Q: The target is 2-amino-4-hydroxy-6-hydroxymethyldihydropteridine diphosphokinase from Caldilineae, an enzyme of folate synthesis, and the binder is a nanobody. Residue numbers simply run along each chain.
Target sequence: MQVLITLGSNIDRERNIQRALAELERHPQLRVLAVSPVYITPAIGADGQPSAQPDFANAAVLAETDLDPAALRQTLRAIESAMGRIRTTDKFAARPIDLDLAFYGQEIIEVEGKQLPDPDVLRFPHIAIPLADIAGEWVHPQSGRTLAEIAADLMNRQMENLS
Starting binder: QVQLVETGGGSVQAGDSLTLSCAASERIFETYNLGWYRQVPGKEREPVAALFSTWHMTNYADSVEGRFTISRDNAKNTMYLRMSSLKPEDTAVYYCAAFRTDYDNRPSPYWGQGTQVTVSS

Backbone model:
Amino acid sequence: MQVLITLGSNIDRERNIQRALAELERHPQLRVLAVSPVYITPAIGADGQPSAQPDFANAAVLAETDLDPAALRQTLRAIESAMGRIRTTDKFAARPIDLDLAFYGQEIIEVEGKQLPDPDVLRFPHIAIPLADIAGEWVHPQSGRTLAEIAADLMNRQMENLS
Amino acid sequence: QVQLVETGGGSVQAGDSLTLSCAASERIFETYNLGWYRQVPGKEREPVAALFSTWHMTNYADSVEGRFTISRDNAKNTMYLRMSSLKPEDTAVYYCAAFRTDYDNRPSPYWGQGTQVTVSS
Repeated sequence: MQVLITLGSNIDRERNIQRALAELERHPQLRVLAVSPVYITPAIGADGQPSAQPDFANAAVLAETDLDPAALRQTLRAIESAMGRIRTTDKFAARPIDLDLAFYGQEIIEVEGKQLPDPDVLRFPHIAIPLADIAGEWVHPQSGRTLAEIAADLMNRQMENLS
Repeated sequence: QVQLVETGGGSVQAGDSLTLSCAASERIFETYNLGWYRQVPGKEREPVAALFSTWHMTNYADSVEGRFTISRDNAKNTMYLRMSSLKPEDTAVYYCAAFRTDYDNRPSPYWGQGTQVTVSS
């Protein structure tokens, strides 16, 4: 099964993106087929106000796997934990990398309370554009549009919102 | 405070070429998304071209695709709109913009004051 995975980091972001890519490439149950460029995106607040949060690095990976969706999500979470994510009741624990399953082939499914395809693919350029870079011809099973078209529409909406 | 200043507007004949420039008061063009917009009196300002620095992409309105080219010179802190095969319908006030977008896809723009382009038949 071909899958699309998104990566994000805002702590030591160049190093942590490269470490995450290395973990994905060495994983015995994943075969990395393509890697997007790494993009630096602004961390702006919910109401459009500047954020004190650092800028994010974002990327995407196309991979092949025999893992089912639940096992794949658990694998991605294990890689996050191995990279120094400490899950405690302490809400201030560092998160050097976020790995999210965006697509599991062309399936429309819910896994552990998370929707696939990831709804954020249709909402955010920092999700859609890296995916379009490596899988622009993929048709989104719910919208009927390609990832390239989705990315272009999100960019057009940014331009129109300025007017 | 970023200030943007457009230059290069004027009156030309249909079929002519014209290049607009936009100079920034600060070094922003490597990290900001860049755009050109135009406005005909009585109508809303419309997008013409964008250079998305974050995404390494360009985008053009259908009406100008193949005729207009957006570019930048980071050393001069200036962006350009090269307009060729101009038509009377391209007559408008042209504005440059520099913007960043939030995670909700909402831009935070700086605007220039505009430059008039008039294309006669």
What does the site look like?

A: Mostly greasy, with polar spots. Helical residues Pro125, His126, Ile129, Met155, Asn156, Gln158 and Met159 form much of it, flanked by Tyr39 on a strand and by Pro42, Ile44 and Leu162 in loops. In the starting model, the binder's Trp55 covers the helices, its Tyr37 hydrogen-bonds to the backbone of Met159, and its third loop (CDR3) reaches Ile44, Gln158 and Leu162. All structures and binding changes here are computed by a model that scores predicted interfaces, not measured; whether any design really binds is unknown.

Q: First step: can I order Thr54 to Met in CDR2 with Asp102 to Ile in CDR3 without worrying about losing binding?

A: No, predicted binding drops, so the starting design remains the incumbent. Thr54 only grazes the target's Tyr39, Ile40 and Thr41, while Asp102 rests against Ile44. With both mutations the model finds no reliable placement for either new side chain. Both replacements are greasy, but the contacts don't say which one does the harm.

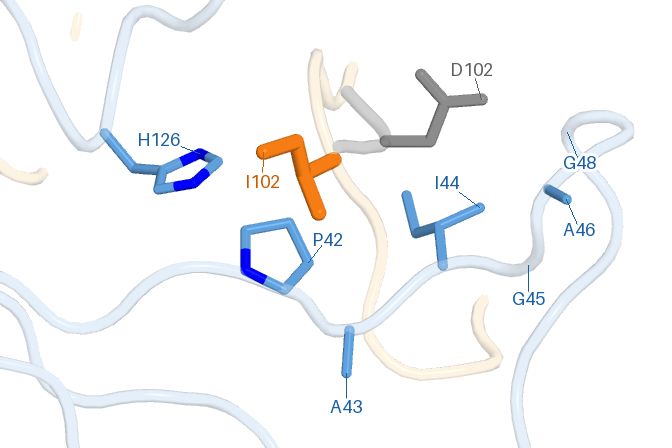
Asp102 to Ile, laid onto the earlier pose: old side chain gray, new one orange, target residues including Ile44 and His126 blue. Each close-up shows one of several predicted models, with close polar atoms joined by dashes; the description keeps to bonds found in a majority of the models.

Q: Phe99 to His, in CDR3: keep or toss, binding-wise?

A: Toss; predicted binding falls a long way, and the incumbent stands. Phe99 sits against the target's Leu162, and His99 has no dependable position there. A likely reason is polarity: histidine is a poorer match than phenylalanine for a greasy leucine.

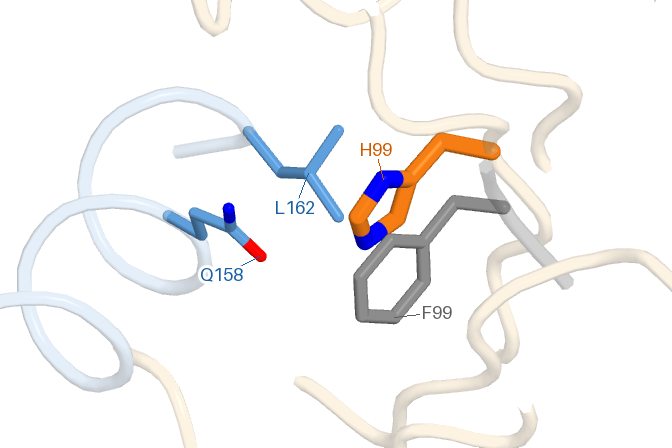
Phe99 to His, with target residues Gln158 and Leu162.

Q: Rate Arg106 to Glu, also in CDR3, as positive, negative or null for affinity.

A: Negative, by the model's estimate, so Arg106 stays. It makes only light contact with the target's Asp47 and Gly48, and Glu106 has no trustworthy pose. Charge may explain the loss: the mutation puts a negative side chain where a positive one had been near an aspartate.

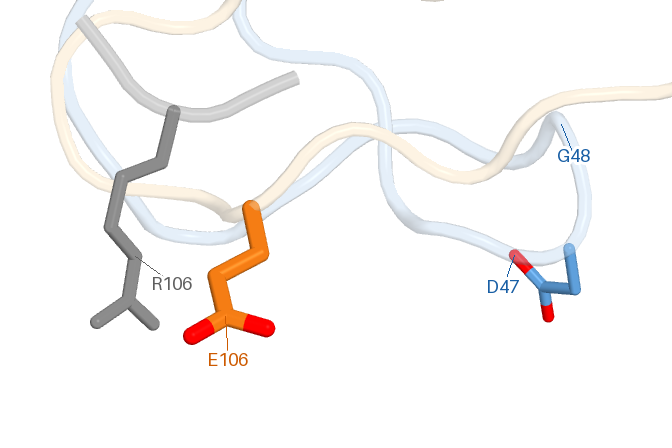
Arg106 to Glu, with target residues Asp47 and Gly48.

Q: Characterise the effect of Thr54 to Ile, by itself, on binding to the target.

A: Neutral: predicted binding is about unchanged, and the incumbent keeps Thr54. Ile54 now nestles against the target's Thr41, where threonine had only brushed the strand. The added contact seems to be worth little, perhaps because this is the edge of the interface.

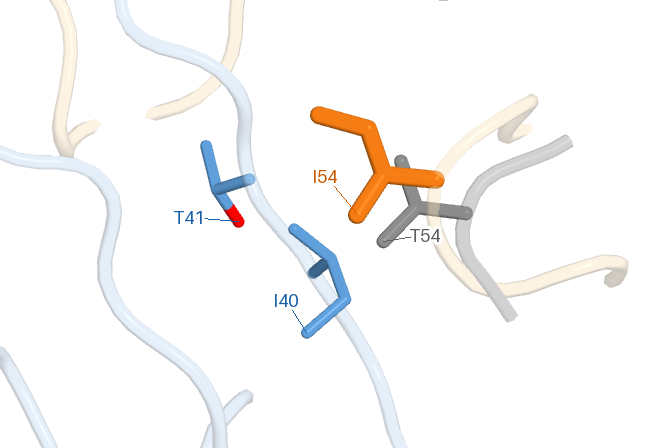
Thr54 to Ile, with target residues Ile40 and Thr41.

Q: Tell me whether Ala50 to Ile in CDR2 plus Asn105 to Ile in CDR3 leaves the binder better or worse than the incumbent.

A: Worse, the model predicts, and neither mutation is kept. Ala50 lies on the target's Met159; Asn105 touches Pro125 and Gln158 and hydrogen-bonds to the latter. Neither isoleucine is placed with confidence. An isoleucine side chain cannot replace that hydrogen bond, which may contribute, but the two changes aren't separated.

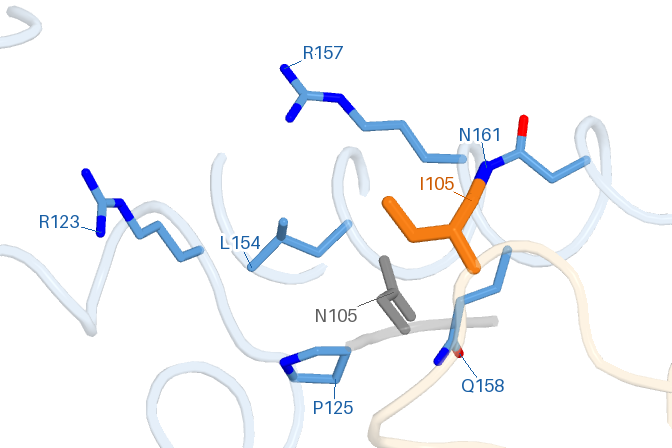
Asn105 to Ile, with target residues including Pro125 and Gln158.

Q: Can I order Asn59 to Arg, in CDR2, without worrying about losing binding?

A: Yes, predicted binding improves, and Arg59 is carried forward in a new incumbent. Asn59 hydrogen-bonds to the target's Asn156 and touches Met159. Arg59 keeps both contacts and adds Ala152 and Met155. Its longer side chain probably helps by covering more of the helix while still satisfying Asn156.

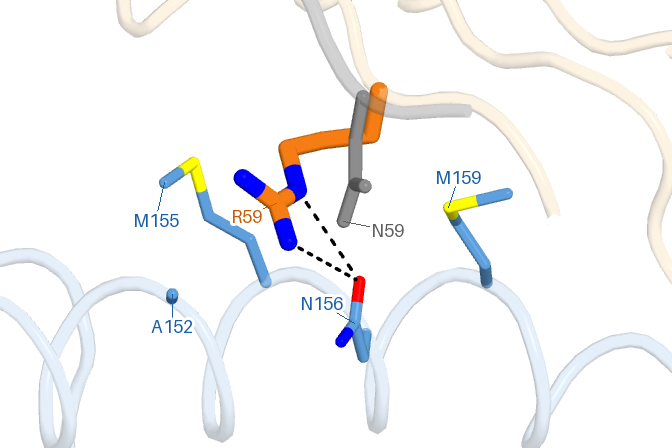
Asn59 to Arg, with target residues Ala152, Met155, Asn156 and Met159.

Q: Arg59 to Glu together with Phe99 to Tyr: keep or toss, binding-wise?

A: Toss; predicted binding worsens, and Arg59 and Phe99 both stay. Glu59 merely skims Ala152, Asn156 and Met159, losing arginine's hydrogen bond. Tyr99, by contrast, still covers Leu162 and also reaches Gln158. Nearby, Phe52 lets go of Gln158 and Met159. The weakened contacts at 59 are a plausible cause, though the pairing leaves Tyr99's own effect unknown.

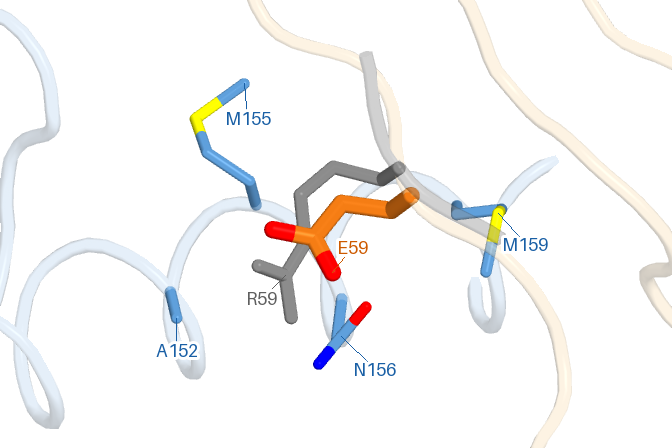
Arg59 to Glu, with target residues Ala152, Met155, Asn156 and Met159.

Q: Rate Asp104 to Asn, in CDR3, as positive, negative or null for affinity.

A: Null, according to the prediction; the incumbent keeps Asp104. The aspartate has only slight contact with the target's Phe124, and Asn104 has no lasting contact at all. With so little at stake, losing the charge appears to matter little.

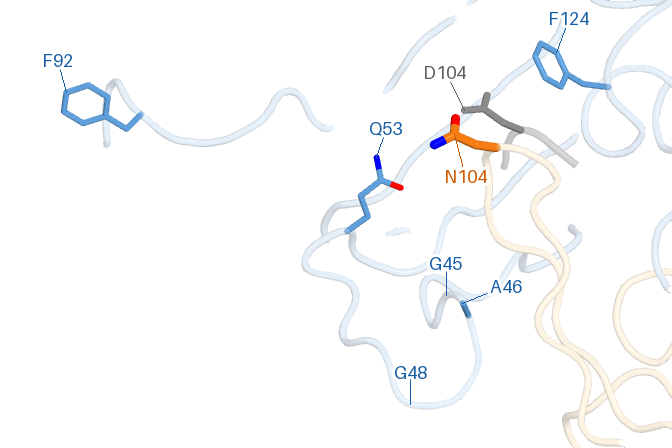
Asp104 to Asn, with target residues including Gly48 and Phe124.

Q: Characterise the effect of Asp104 to Gln on binding to the target.

A: Neutral again: predicted binding is about level, and Asp104 remains. Gln104 finds no stable partner either. Around it, Asp102 loses Ile44, Tyr103 loses His126 and Pro107 loses Asn161, so a drop might have seemed likely. The contacts don't explain why none is predicted.

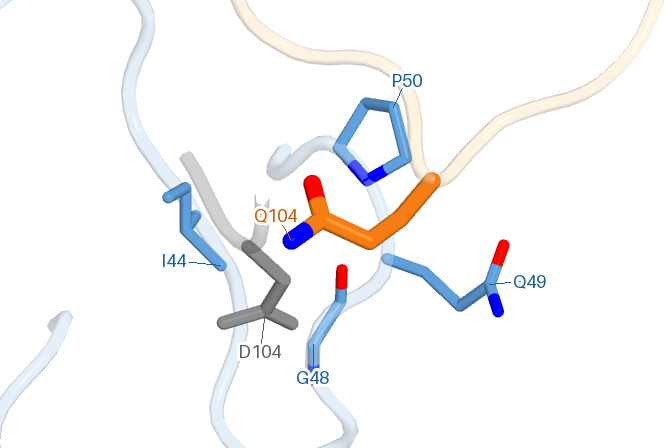
Asp104 to Gln, with the old binder laid onto the new pose and target residues including Ile44 and Gly48.

Q: Tell me whether Trp55 to Tyr in CDR2 plus Asp104 to Ser leaves the binder better or worse than the incumbent.

A: Neither; predicted binding looks about equal, so neither mutation is adopted. Trp55 lies across Tyr39, Pro125, His126, Ile129 and Met155, and now also hydrogen-bonds to Gln158. Tyr55 still covers most of that surface, exchanging the Gln158 bond for one to the backbone of His126. Ser104 barely meets Phe124, as Asp104 did. One aromatic ring may largely stand in for the other, though only the pair was tested.

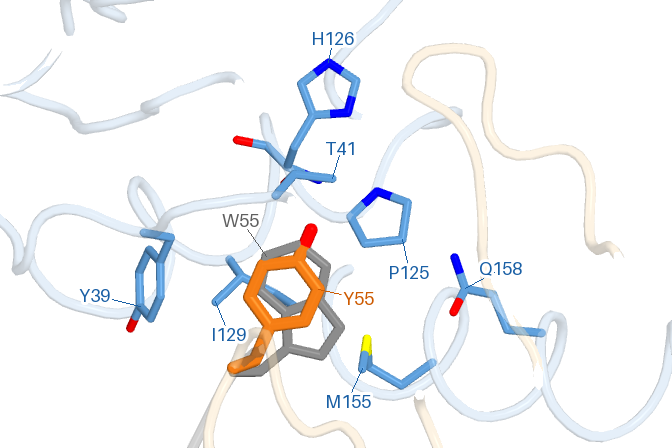
Trp55 to Tyr, with target residues including Tyr39, Pro125, Ile129 and Gln158.

Q: Can I order Ala50 to Asn without worrying about losing binding?

A: No, predicted binding drops, and Ala50 is retained. Asn50 still rests on the target's Met159, just as alanine does, so the contact list doesn't account for the loss. A larger, polar side chain may simply be less at ease against methionine.

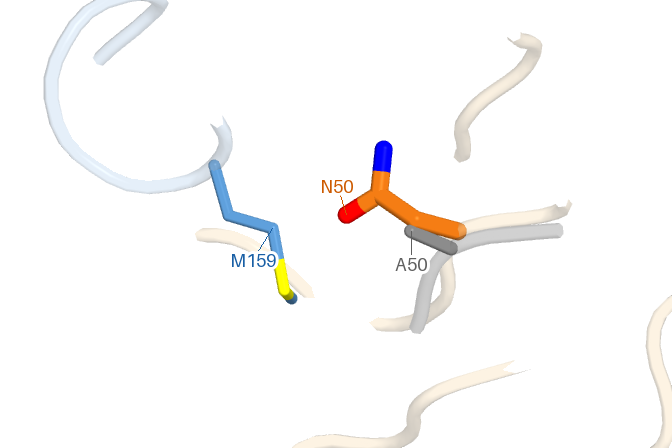
Ala50 to Asn, with target residue Met159.

Q: Arg59 to Ser: keep or toss, binding-wise?

A: Toss; predicted binding worsens, and Arg59 stays in the incumbent. Ser59 keeps the hydrogen bond to Asn156 but gives up Ala152, Met155 and Met159. That suggests the bond alone is not enough: the short serine cannot provide arginine's cover along the helix.

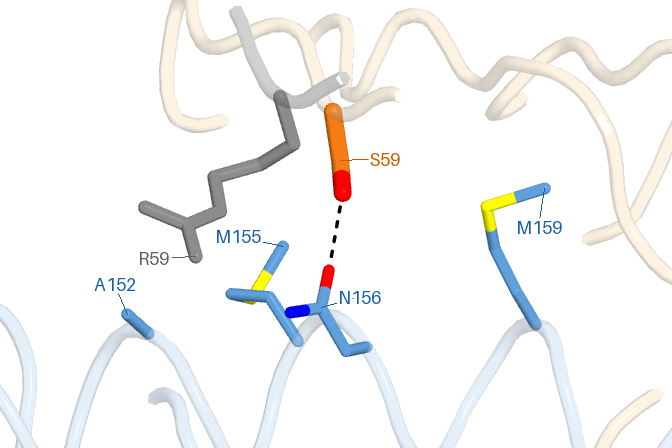
Arg59 to Ser, with target residues Ala152, Met155, Asn156 and Met159.

Q: Rate Met57 to Arg, in CDR2, as positive, negative or null for affinity.

A: Positive, in the model's view, and Arg57 joins Arg59 in a new incumbent. Met57 touches only Met155. Arg57 keeps that contact, hydrogen-bonds to Tyr39 and forms a salt bridge with Asp133. The pairing of opposite charges is the likeliest source of the gain.

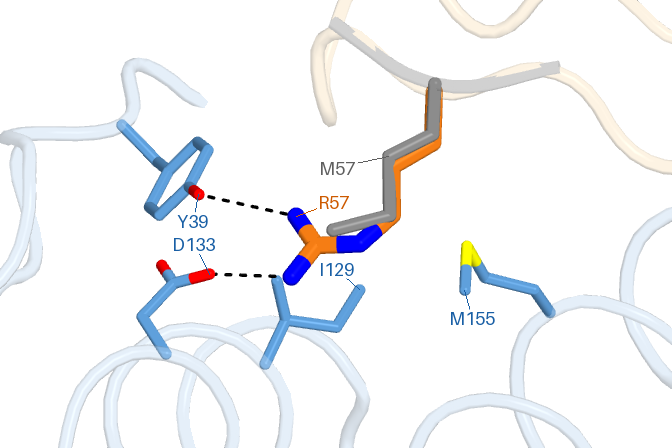
Met57 to Arg, with target residues Tyr39, Ile129, Asp133 and Met155.

Q: Characterise the effect of Ala97 to Trp, at the start of CDR3, on binding to the target.

A: Unfavourable: predicted binding suffers badly, and Ala97 stays. Trp97 does gain a firm contact with Leu162, which alanine hardly reaches. Meanwhile, Arg59 loses Met159 and Arg100 loses Ile44. The bulk of tryptophan probably disturbs its surroundings more than its one new contact repays.

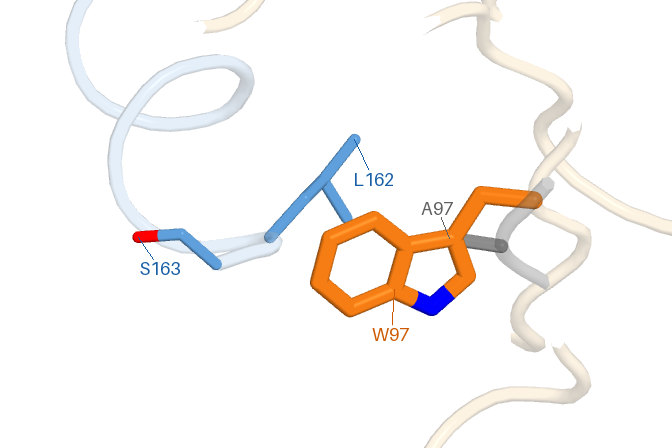
Ala97 to Trp, with target residues Leu162 and Ser163.

Q: Tell me whether Arg57 to Tyr plus Pro107 to Tyr, in CDR2 and CDR3, leaves the binder better or worse than the incumbent.

A: Much worse, the model predicts, so Arg57 and Pro107 remain. Tyr57 touches Ile129 and Met155 and hydrogen-bonds to Asp133, but it has no charge to make a salt bridge. Tyr107 leaves Leu162 for Ile44 and Gly45. The whole pose shifts, and Tyr37 loses its packing on Met159. The lost charge pairing may matter, but the shift and the double change prevent a clear verdict.

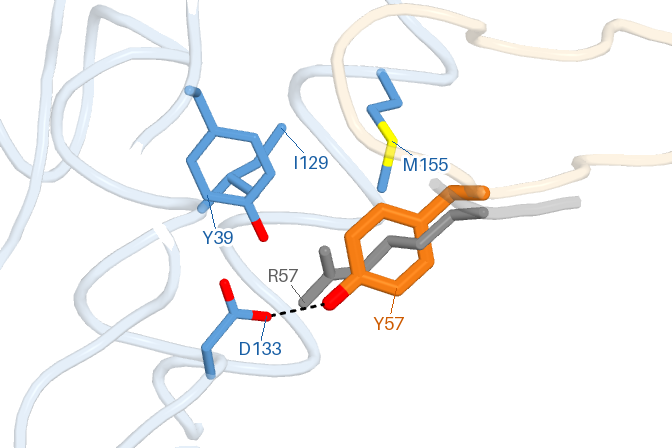
Arg57 to Tyr, with target residues Tyr39, Ile129, Asp133 and Met155.

Q: Can I order Thr101 to Ile with Ser108 to Phe, both in CDR3, without worrying about losing binding?

A: Yes, predicted binding improves, and both mutations enter the incumbent beside Arg57 and Arg59. Thr101 and Ser108 make only glancing contact with the target. Ile101 settles on Gln158, and Phe108 covers Ile44 and Gly48. Larger, greasier side chains plausibly fill this surface better, but the shares of the two can't be divided.

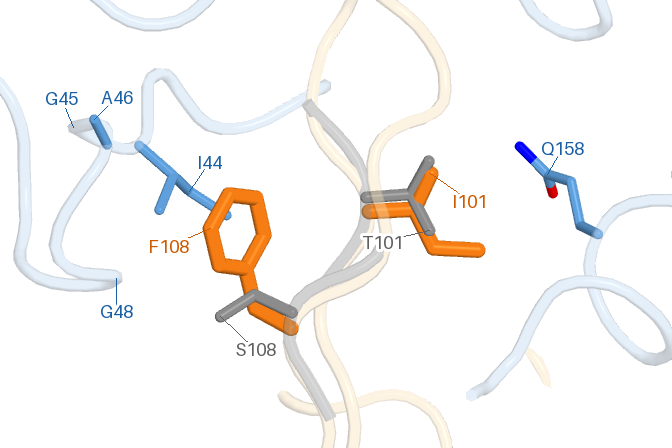
Thr101 to Ile and Ser108 to Phe, with target residues including Ile44, Gly48 and Gln158.

Q: On this new background, Arg57 to Tyr with Pro107 to Tyr: keep or toss, binding-wise?

A: Toss; predicted binding worsens, and the incumbent is unchanged. Tyr57 again swaps the salt bridge with Asp133 for a hydrogen bond. This time Tyr107 keeps Leu162 and adds Gln158 and Asn161, yet the pair still loses. That fits a cost from removing arginine's charge, without proving it.

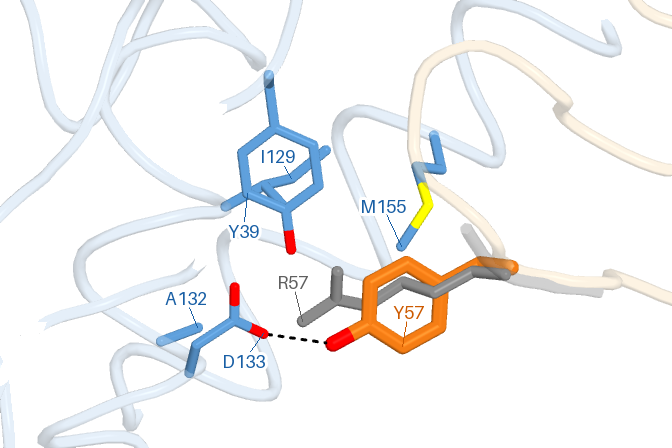
Arg57 to Tyr on the later background, with target residues including Tyr39, Asp133 and Met155.

Q: Which design finishes best?

A: The one carrying Asn59 to Arg, Met57 to Arg, Thr101 to Ile and Ser108 to Phe. It is predicted to bind far better than the starting design, with a confidently modelled interface.
Final binder: QVQLVETGGGSVQAGDSLTLSCAASERIFETYNLGWYRQVPGKEREPVAALFSTWHRTRYADSVEGRFTISRDNAKNTMYLRMSSLKPEDTAVYYCAAFRIDYDNRPFPYWGQGTQVTVSS

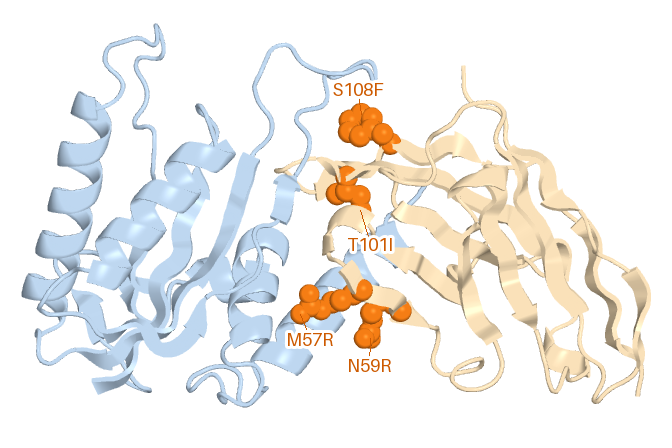
The whole final complex, target pale blue and binder pale orange, with the side chains that differ from the start as orange spheres.

Q: So what does this target want from a binder?

A: The predictions favor long, positively charged side chains in CDR2: Arg59 to lie along Ala152, Met155 and Met159 while bonding to Asn156, and Arg57 to pair with Asp133. Position 55 wants a broad aromatic over Pro125 and Ile129; tryptophan serves, and tyrosine looks tolerable from a paired test. Position 50 is best left as small alanine on Met159.

In CDR3, position 99 wants a greasy ring against Leu162, with tyrosine unresolved. Ile101 and Phe108 are favored as a pair, over Gln158 and Ile44. Asn105 is worth keeping for its hydrogen bond to Gln158, though its replacement was tested only alongside another change. Positions 54 and 104 are forgiving, at least to isoleucine at 54 and to asparagine or glutamine at 104.

What to avoid is histidine at 99, glutamate at 106 near Asp47, tryptophan at 97, and short or negative side chains at 59, although the glutamate there was tested only in a pair. Tyrosines at 57 and 107 together also fare poorly on both backgrounds. The broader lesson is that a new contact helps only if the rest of the interface can accommodate it.